A glutamate on a helix of pyridoxamine 5'-phosphate oxidase sits amid an acidic patch, where both chains of an antibody Fv meet it. Every structure described here, and every gain, loss or tie in binding, is computed rather than measured.

Target sequence: MINININLYTSEVINMKLTEEMKELVKTELAYIATADNEGNPNVGPKRTMRVLDDTHLIFCENTDGKHHANIKANGKISVTFIQREKNFGFRFDGIAKSYTDEEHMELAKEKAGVRPKAAAVIIEIKTIYTMASGPKAGKLYVEE

Starting Fv: VH: QVQLQESGPGLVKPSETLSLTCTVSGFSLSVYFLHWVRQAPGKGLEWLGVIFIGGKTTYNTPFTSRLTISVDTSKNQFSLKLSSVTAADTAVYYCARRPHTDEEHWGQGTLVTVSS VL: EIVLTQSPDFQSVTPKEKVTITCRASQSVESYLHWYQQKPDQSPKLLIKHANELESGIPSRFSGSGSGTDFTLTINSLEAEDAATYYCQQDKSFPWTFGQGTKLEIK

This is the structural model for those sequences.
């Protein structure tokens, strides 16, 4: 059963920080991102270069300059998921993405991802975090300590 | 409060090495780039170079043979060394940080005079 | 290297008037053009980032416009405290470069 209500939990901005568990998932799992154009047409796909930038940001290399990048430039809205399928567990990070083509950010993305972006460096400011799991926590807003 | 503070000798003799330290205090985890900029008296601003927290550097072309920028992350300290100085290197030296996530910060600057 | 040329070099302006300063880049910097204010014996202070984004804490009388090669800093209703030297700066490419500066005086 696919949880189709992931977007239903965006009601207010919460200043969230990545936990060490979340950072480990970013390191070990393939990121899937969702973006949408200004008319709401969605696009979903993987980003192999997604990395932790700091406690409140992720960074990835935009290489294809395709529909995700166009959507990010238009409105910046993004959702990113990391799932351990064998445990049916993970996190969804909703945020705002900004795209950069200047040499400094391109070098930053290369340092973090190990490869230089072909089109742009994209930085995501994390606004809200949701637990993605089976059971009582399914689709719940993440609440830490 | 993030702060940057330049320190070092105010007077350096010609042909010697100018050596400066920029100490970052406050929240050091967000310091990914540290830039050095200088301003000769009565003149405009001149970019010297940048260091990433991992140690990689890029220098402005005129300085590539004389300039070394380094970082000690355990001390939140960045260093600038400029060798073989002349009177033309007399300037106020700034360290500056331009994070994507926070307000830009500049140190107060430190005047270095190159004189015999 | 991207050369930034500001105009004018100097401007003497009556308080409450509108001030316009221009910056021309020798090649496109897209929106990677920033404006700084520098008062005597002070470090540069960022006013406008990315051509038109007002930095936090900067009065709304400051605004920026332009993209590519032609940029403008506007000060609506100049105040006495705005007497300073203004620099444009690009960070599209290394090396960073600055305009030569525009000195504003109050008269």
């Amino acid at each position: 059963m696919i949880n189709i209500n992931i977007n239903l939990y965006t009601s207010e901005v919460i200043n969230m920080k990545l936990t060490e568990e979340m950072k480990e998932l970013v390191k070990t799992e393939l990121a899937y991102i969702a973006t949408a154009d200004n008319e709401g047409n969605p696009n979903v796909g993987p980003k192999r270069t997604m990395r932790v930038l700091d406690d409140t940001h992720l960074i990835f290399c935009e290489n294809t300059d395709g529909k995700h990048h166009a959507n990010i430039k238009a409105n910046g809205k993004i959702s990113v998921t990391f799932i351990q399928r064998e445990k049916n567990f993970g996190f969804r990070f909703d945020g705002i993405a900004k795209s950069y083509t200047d040499e400094e950010h391109m070098e930053l993305a290369k340092e973090k991802a190990g490869v230089r972006p072909k089109a742009a460096a994209v930085i995501i400011e994390i606004k809200t975090i949701y637990t993605m799991a089976s059971g009582p926590k399914a689709g719940k807003l993440y609440v830490e300590e | 409060q993030v702060q940057l503070q330049e320190s070092g000798p105010g007077l350096v003799k010609p042909s010697e090495t100018l050596s400066l330290t920029c100490t970052v205090s406050g929240f050091s985890l967000s310091v990914y780039f540290l830039h050095w900029v200088r301003q000769a008296p009565g003149k405009g601003l001149e970019w010297l170079g940048v260091i990433f927290i991992g140690g990689k550097t890029t220098y402005n072309t005129p300085f590539t043979s004389r300039l070394t920028i380094s970082v000690d992350t355990s001390k939140n300290q960045f260093s600038l060394k400029l060798s073989s100085v002349t009177a033309a290197d007399t300037a106020v030296y700034y360290c500056a940080r331009r994070p994507h996530t926070d307000e830009e910060h500049w140190g107060q600057g430190t005047l270095v005079t190159v004189s015999s | 290297e991207i050369v930034l040329t500001q105009s004018p070099d100097f401007q003497s302006v009556t308080p409450k008037e509108k001030v316009t300063i221009t910056c021309r880049a020798s090649q496109s910097v897209e929106s990677y053009l920033h404006w700084y204010q520098q008062k005597p014996d002070q470090s540069p202070k960022l006013l406008i980032k990315h051509a038109n984004e007002l930095e936090s804490g900067i009065p709304s009388r400051f605004s920026g416009s332009g993209s590519g090669t032609d940029f403008t800093l506007t000060i609506n209703s100049l105040e006495a405290e705005d007497a300073a030297t203004y620099y444009c700066q690009q960070d599209k490419s290394f090396p960073w470069t600055f305009g030569q500066g525009t000195k504003l005086e109050i008269k």

HC and LC mark the binder's heavy and light chains, and residues without either label belong to the target. Numbering is sequential along each chain. Each design is made from the incumbent, the best design so far.

HC V31E + LC D91L replaces a valine with no steady contact and an aspartate that grazes Asp102. Is this design at least as good as the start?

Prediction: Yes, it surpasses the start and becomes the incumbent. HC Glu31 and LC Leu91 only brush Asp54 and Asp102, respectively. Elsewhere, Glu104 gains a salt bridge from HC Arg98 and packing from LC Trp96, and the HC Ile53 backbone hydrogen-bonds to Glu111. Removing a negative charge near Asp102 may help the loops settle.

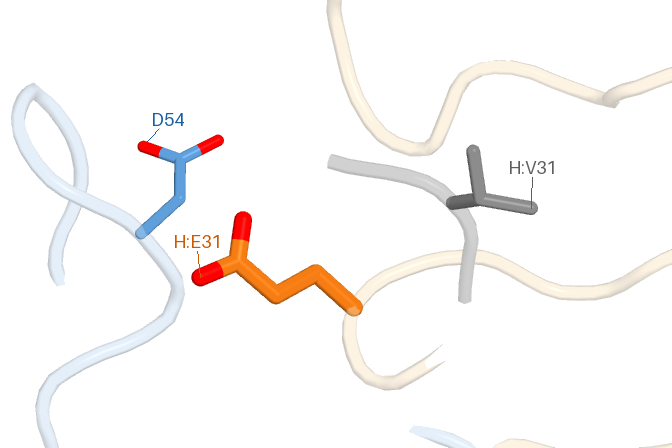
HC V31E near Asp54, with the old binder overlaid on the new pose: old side chain gray, new orange, target residues blue. In every panel, a dashed line is a polar contact in that particular model; the discussion ignores those that don't recur across predictions.

HC Glu31 brushes Asp54, and the HC Ile53 backbone bonds to Glu111. Is it correct to say that HC E31N + I53P outperforms the incumbent?

Prediction: No, performance is on par, and the incumbent stays. HC Asn31 skims Leu53 and Asp54, HC Pro53 rests against Leu108, and HC Phe52 shifts from Glu111 to Glu104 and Leu108. The exchange appears roughly even.

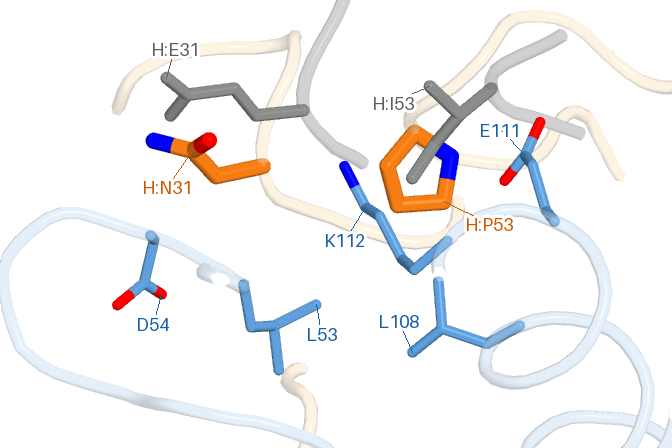
HC E31N + I53P with Leu53, Asp54, Leu108 and Glu111.

HC I53Y + LC F94K alters that same isoleucine and a phenylalanine lying against Glu103 and Glu104. Would dropping this design mean missing a better binder?

Prediction: No, drop it, as binding declines sharply. HC Tyr53 leans on Glu111. LC Lys94 holds Glu103 but leaves Glu104, which also loses its bridge to HC Arg98. Disruption around Glu104 is a plausible cause.

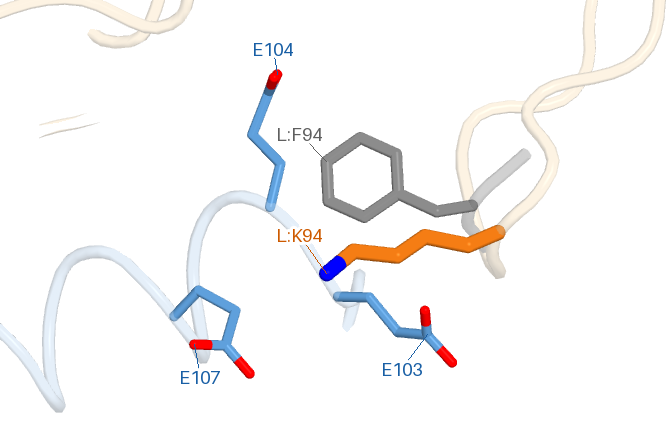
LC F94K with Glu103, Glu104 and Glu107.

Consider HC R98Q + LC F94Y, which changes the arginine bridging to Glu104 and the phenylalanine covering it. Does it raise, lower or preserve binding?

Prediction: It lowers binding greatly. Both new residues hydrogen-bond to Glu104, but the salt bridge is gone, as are the binder's backbone bonds from LC 94 to Glu103 and HC 53 to Glu111. Neutral hydrogen bonds seem poor compensation.

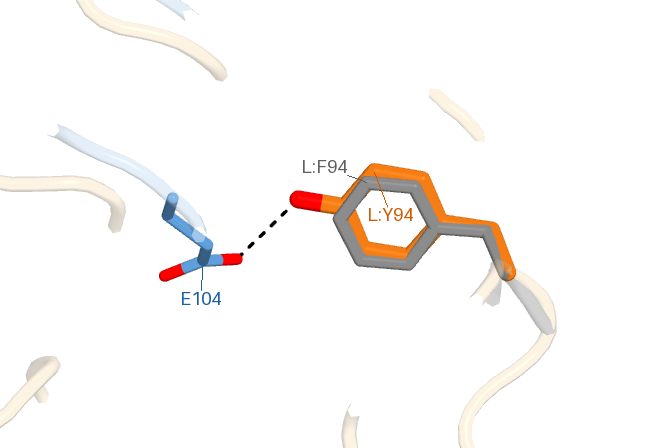
LC F94Y beside Glu104, with the old binder overlaid on the new pose.

HC Phe33 spans Glu104, Leu108 and Glu111, while HC Gly54 just reaches Glu111. What happens to binding with HC F33L + G54S?

Prediction: It is roughly unchanged, so neither mutation is kept. HC Leu33 retains only Glu104, and HC Ser54 takes over from HC Ile53 in bonding to Glu111. The serine may offset the lost packing.

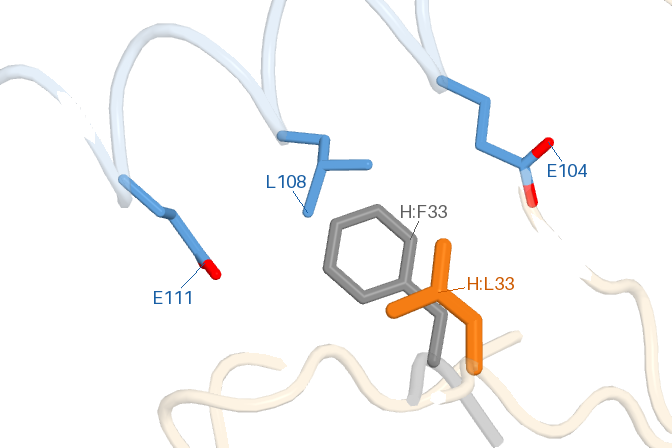
HC F33L with Glu104, Leu108 and Glu111.

HC R98K + P99H replaces the arginine paired with Glu104 and a proline without lasting contact. Does it clear the bar set by the incumbent?

Prediction: Yes, it surpasses the incumbent and takes its place. HC Lys98 keeps the salt bridge, and HC His99 grazes Asp54. However, HC Phe52 and HC Ile53 loosen their hold on Glu111, and HC Asp102 approaches the like-charged Glu104. These contacts do not explain the gain.

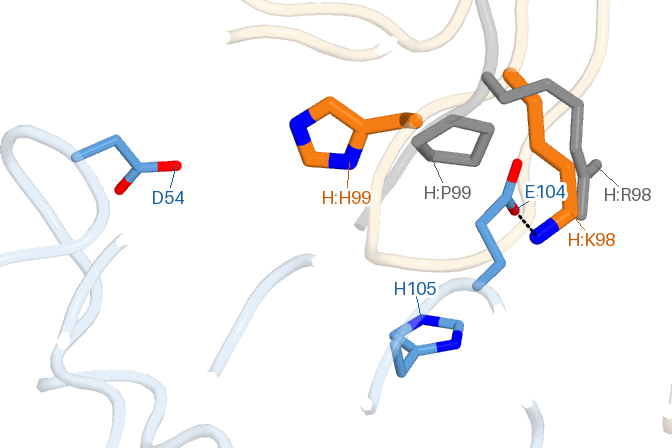
HC R98K + P99H with Asp54, Glu104 and His105.

HC Phe33 now covers Glu104 and Leu108, and HC Gly55 skims Glu111. Is it correct that HC F33L + G55N outperforms the incumbent?

Prediction: No, it underperforms. HC Leu33 again loses Leu108, HC Asn55 finds no steady partner, and HC Glu31 nears the acidic Asp54 and Asp55. This time, apparently, nothing makes up for the missing ring.

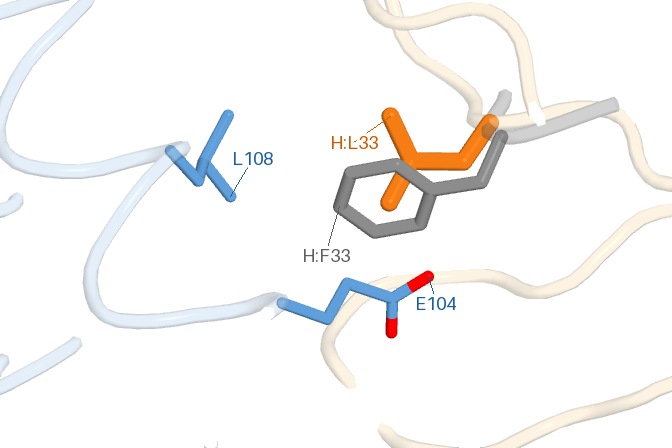
HC F33L with Glu104 and Leu108.

HC K56R + K98L changes lysines that form salt bridges with Glu107 and Glu104, respectively. Would leaving it off the panel cost us a better binder?

Prediction: No, binding declines. HC Arg56 bridges to Glu107 and Glu111 but sits near the positive Lys110, while HC Leu98 hardly reaches Glu104. Depriving Glu104 of its countercharge probably outweighs the added bridge.

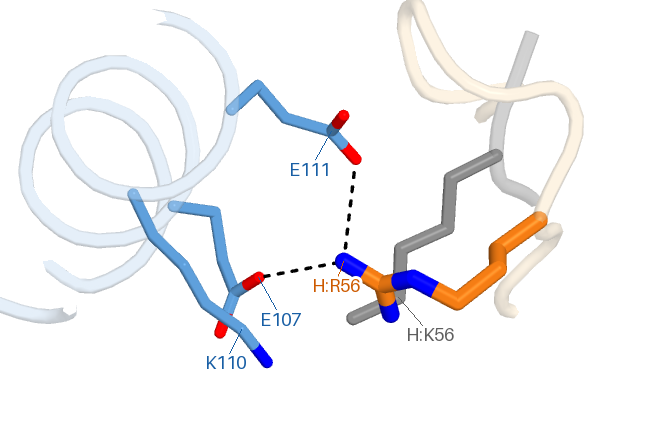
HC K56R with Glu107, Lys110 and Glu111.

Consider LC L91R + K92T. The leucine grazes Asp102, and the lysine hydrogen-bonds to Thr101 and, backbone to backbone, Glu103. Does binding rise, fall or hold?

Prediction: It holds, and the incumbent stays. LC Arg91 still only grazes Asp102. LC Thr92 loses Thr101 but keeps the backbone bond, suggesting that the lysine side chain is dispensable in this pairing.

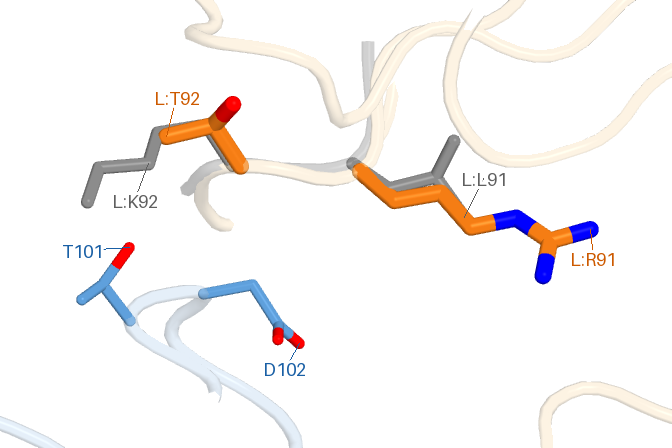
LC L91R + K92T with Thr101 and Asp102.

LC Tyr32 bonds to the Thr101 backbone and lies against Thr101 and Asp102, while LC Phe94 covers Glu103 and Glu104. What happens if we go with LC Y32N + F94K?

Prediction: Binding gets much weaker. LC Asn32 hydrogen-bonds to Thr101 and the Asp102 backbone, and LC Lys94 forms a salt bridge with Glu103 but leaves Glu104. New polar contacts seem unable to replace the broad aromatic surfaces.

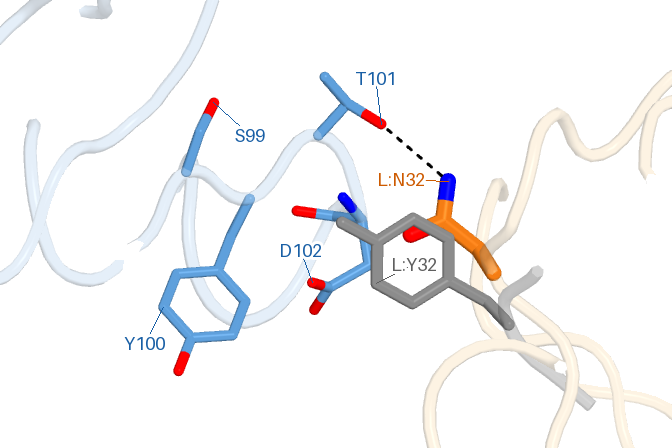
LC Y32N with Ser99, Tyr100, Thr101 and Asp102.

HC I53P + K98R changes an isoleucine lightly touching Leu108 and Glu111, and the lysine paired with Glu104. Is it at least as good as the incumbent?

Prediction: Yes, it is better, and both mutations carry forward. HC Pro53 packs against Leu108, and the restored HC Arg98 bridges to Glu104, although HC Glu31 nears Asp54. The proline was earlier part of a tie, so the gain may depend on its companions, perhaps arginine beside HC His99.

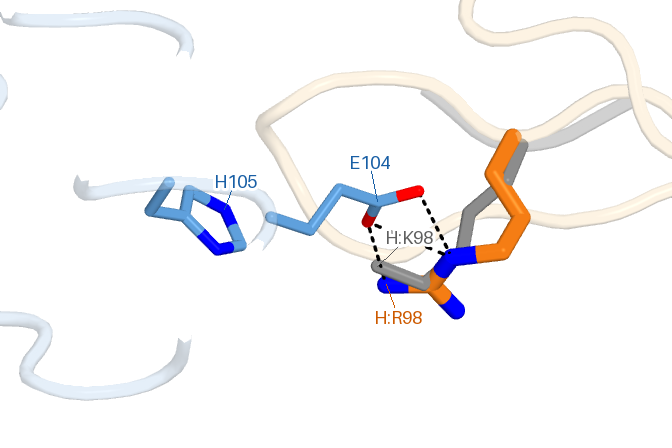
HC K98R with Glu104 and His105.

LC Leu91 and LC Ser93 make glancing contact with Asp102 and Glu103, respectively. Is it fair to say that LC L91V + S93T outperforms the incumbent?

Prediction: No, it underperforms. The same light contacts persist and offer no explanation. Both new side chains branch close to the backbone, which might strain the loop.

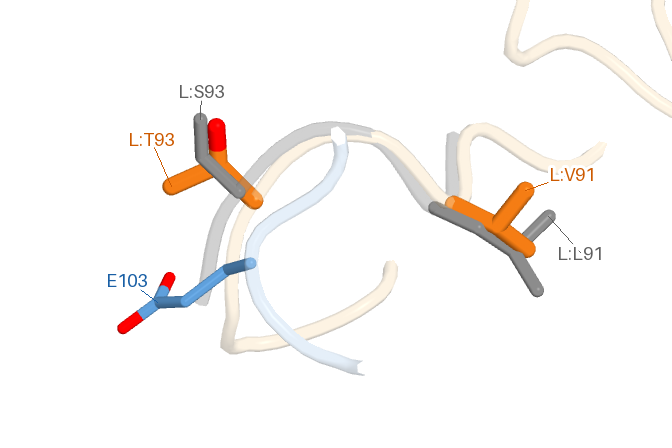
LC L91V + S93T beside Glu103.

LC Y32N + F94A replaces the tyrosine on Thr101 and Asp102 and the phenylalanine on Glu103 and Glu104. Would discarding it mean missing a better binder?

Prediction: No, binding falls steeply. LC Asn32 again bonds to Thr101 and Asp102, while LC Ala94 keeps only its backbone bond to Glu103. That bond seems insufficient without the rings.

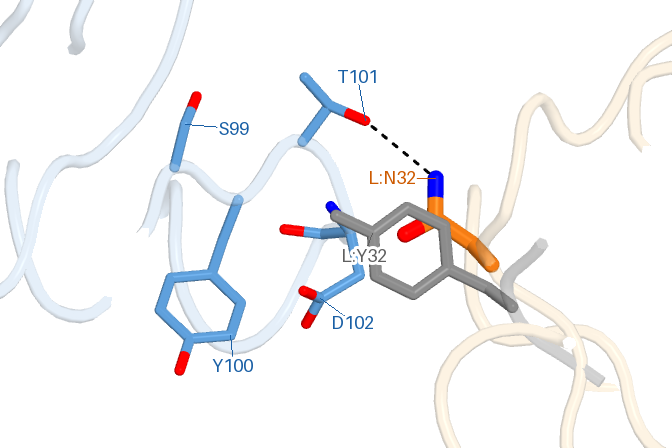
LC Y32N with Ser99, Tyr100, Thr101 and Asp102.

Consider HC K56H + LC K92N. The HC lysine now only skims Glu107, and the LC lysine bonds to Thr101 and Glu103. Is binding raised, lowered or preserved?

Prediction: It is greatly lowered. The binder cannot be placed reliably on the target, so its new contacts are unknown and neither mutation can be singled out.

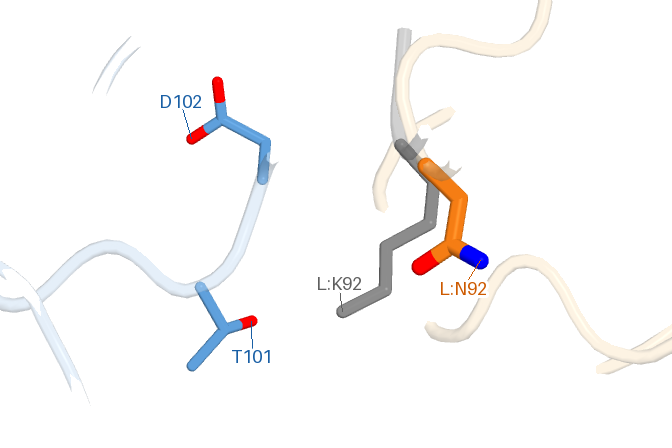
LC K92N near Thr101 and Asp102, with the variant overlaid on the incumbent's pose.

HC Glu31 sits near Asp54. HC His100 nestles against Leu53, His57 and Ile123 and hydrogen-bonds to Asp54 and His105. What happens with HC E31D + H100F?

Prediction: Binding is about the same, and the incumbent remains. HC Asp31 has no stable contact. HC Phe100 trades the Asp54 hydrogen bond for packing and also reaches Leu108, so this partly nonpolar patch seems to accept either ring.

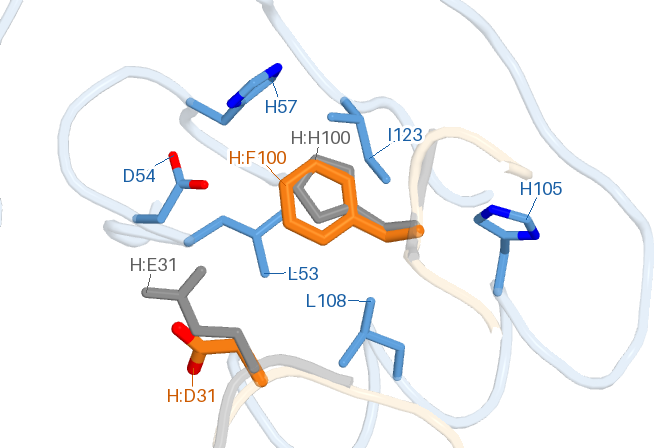
HC E31D + H100F with Leu53, Asp54, His57, His105, Leu108 and Ile123.

HC D102H + LC F94Q replaces an aspartate close to Glu104 and the phenylalanine over Glu103 and Glu104. Does it at least match the incumbent?

Prediction: No, it falls far short. HC His102 makes no lasting contact, LC Gln94 keeps only the backbone bond to Glu103, and HC His100 loses its bond to His105. Lost packing probably outweighs any relief from charge repulsion.

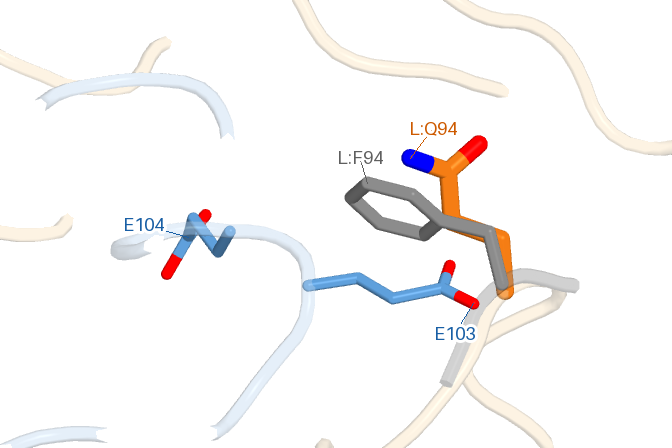
LC F94Q with Glu103 and Glu104.

HC His100 occupies the patch around Leu53, and LC Tyr32 lies on Thr101 and Asp102. Is it correct that HC H100Y + LC Y32N outperforms the incumbent?

Prediction: No, it underperforms. HC Tyr100 adds Leu108 packing and a hydrogen bond to His57. LC Asn32 bonds to the Thr101 side chain instead of its backbone and no longer packs against it, and LC Lys92 loses a bond to Thr101. The weaker hold there may be responsible.

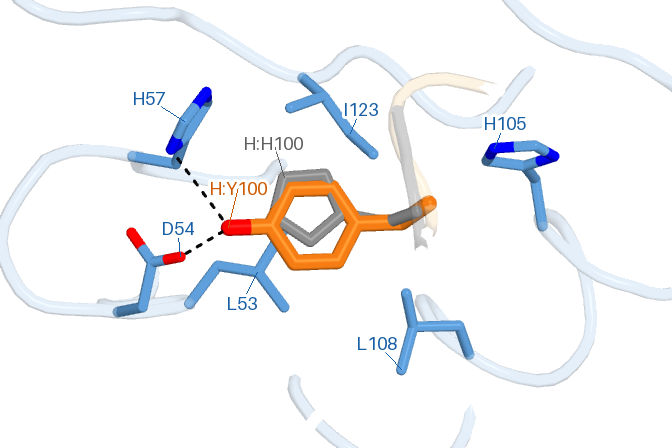
HC H100Y with Leu53, Asp54, His57, His105, Leu108 and Ile123.

The best design overall carries HC V31E + I53P + P99H and LC D91L. It is predicted to bind far better than the start, and its interface is modelled with confidence.

Final Fv: VH: QVQLQESGPGLVKPSETLSLTCTVSGFSLSEYFLHWVRQAPGKGLEWLGVIFPGGKTTYNTPFTSRLTISVDTSKNQFSLKLSSVTAADTAVYYCARRHHTDEEHWGQGTLVTVSS VL: EIVLTQSPDFQSVTPKEKVTITCRASQSVESYLHWYQQKPDQSPKLLIKHANELESGIPSRFSGSGSGTDFTLTINSLEAEDAATYYCQQLKSFPWTFGQGTKLEIK

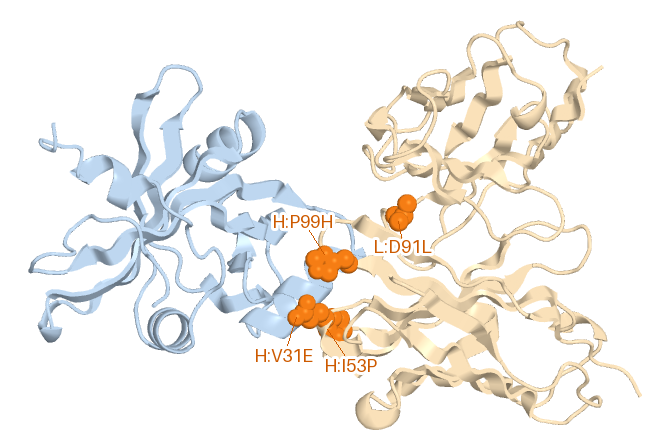
The final complex, with the target pale blue, the binder pale orange and side chains that differ from the start as orange spheres.

The predictions favor a binder that surrounds Glu104, with arginine or lysine at HC 98, a hydrogen bond from HC His35, and aromatic packing from HC Phe33, HC Phe52, LC Phe94 and LC Trp96. Around that center, they favor LC Tyr32 on Thr101 and Asp102, backbone bonds from LC 92 and LC 94 to Glu103, and histidine or phenylalanine at HC 100 against Leu53, His57 and Ile123. Proline at HC 53 can add packing against Leu108.

Because mutations come in pairs, individual effects remain inferences. The clearest warning is against replacing LC Phe94, since every design that does so is predicted to bind far worse, even with tyrosine. The predictions also disfavor an uncharged residue at HC 98 and asparagine at LC 32. Acidic as this site is, extra salt bridges and hydrogen bonds are not expected to repay the loss of those light-chain rings or of the countercharge to Glu104.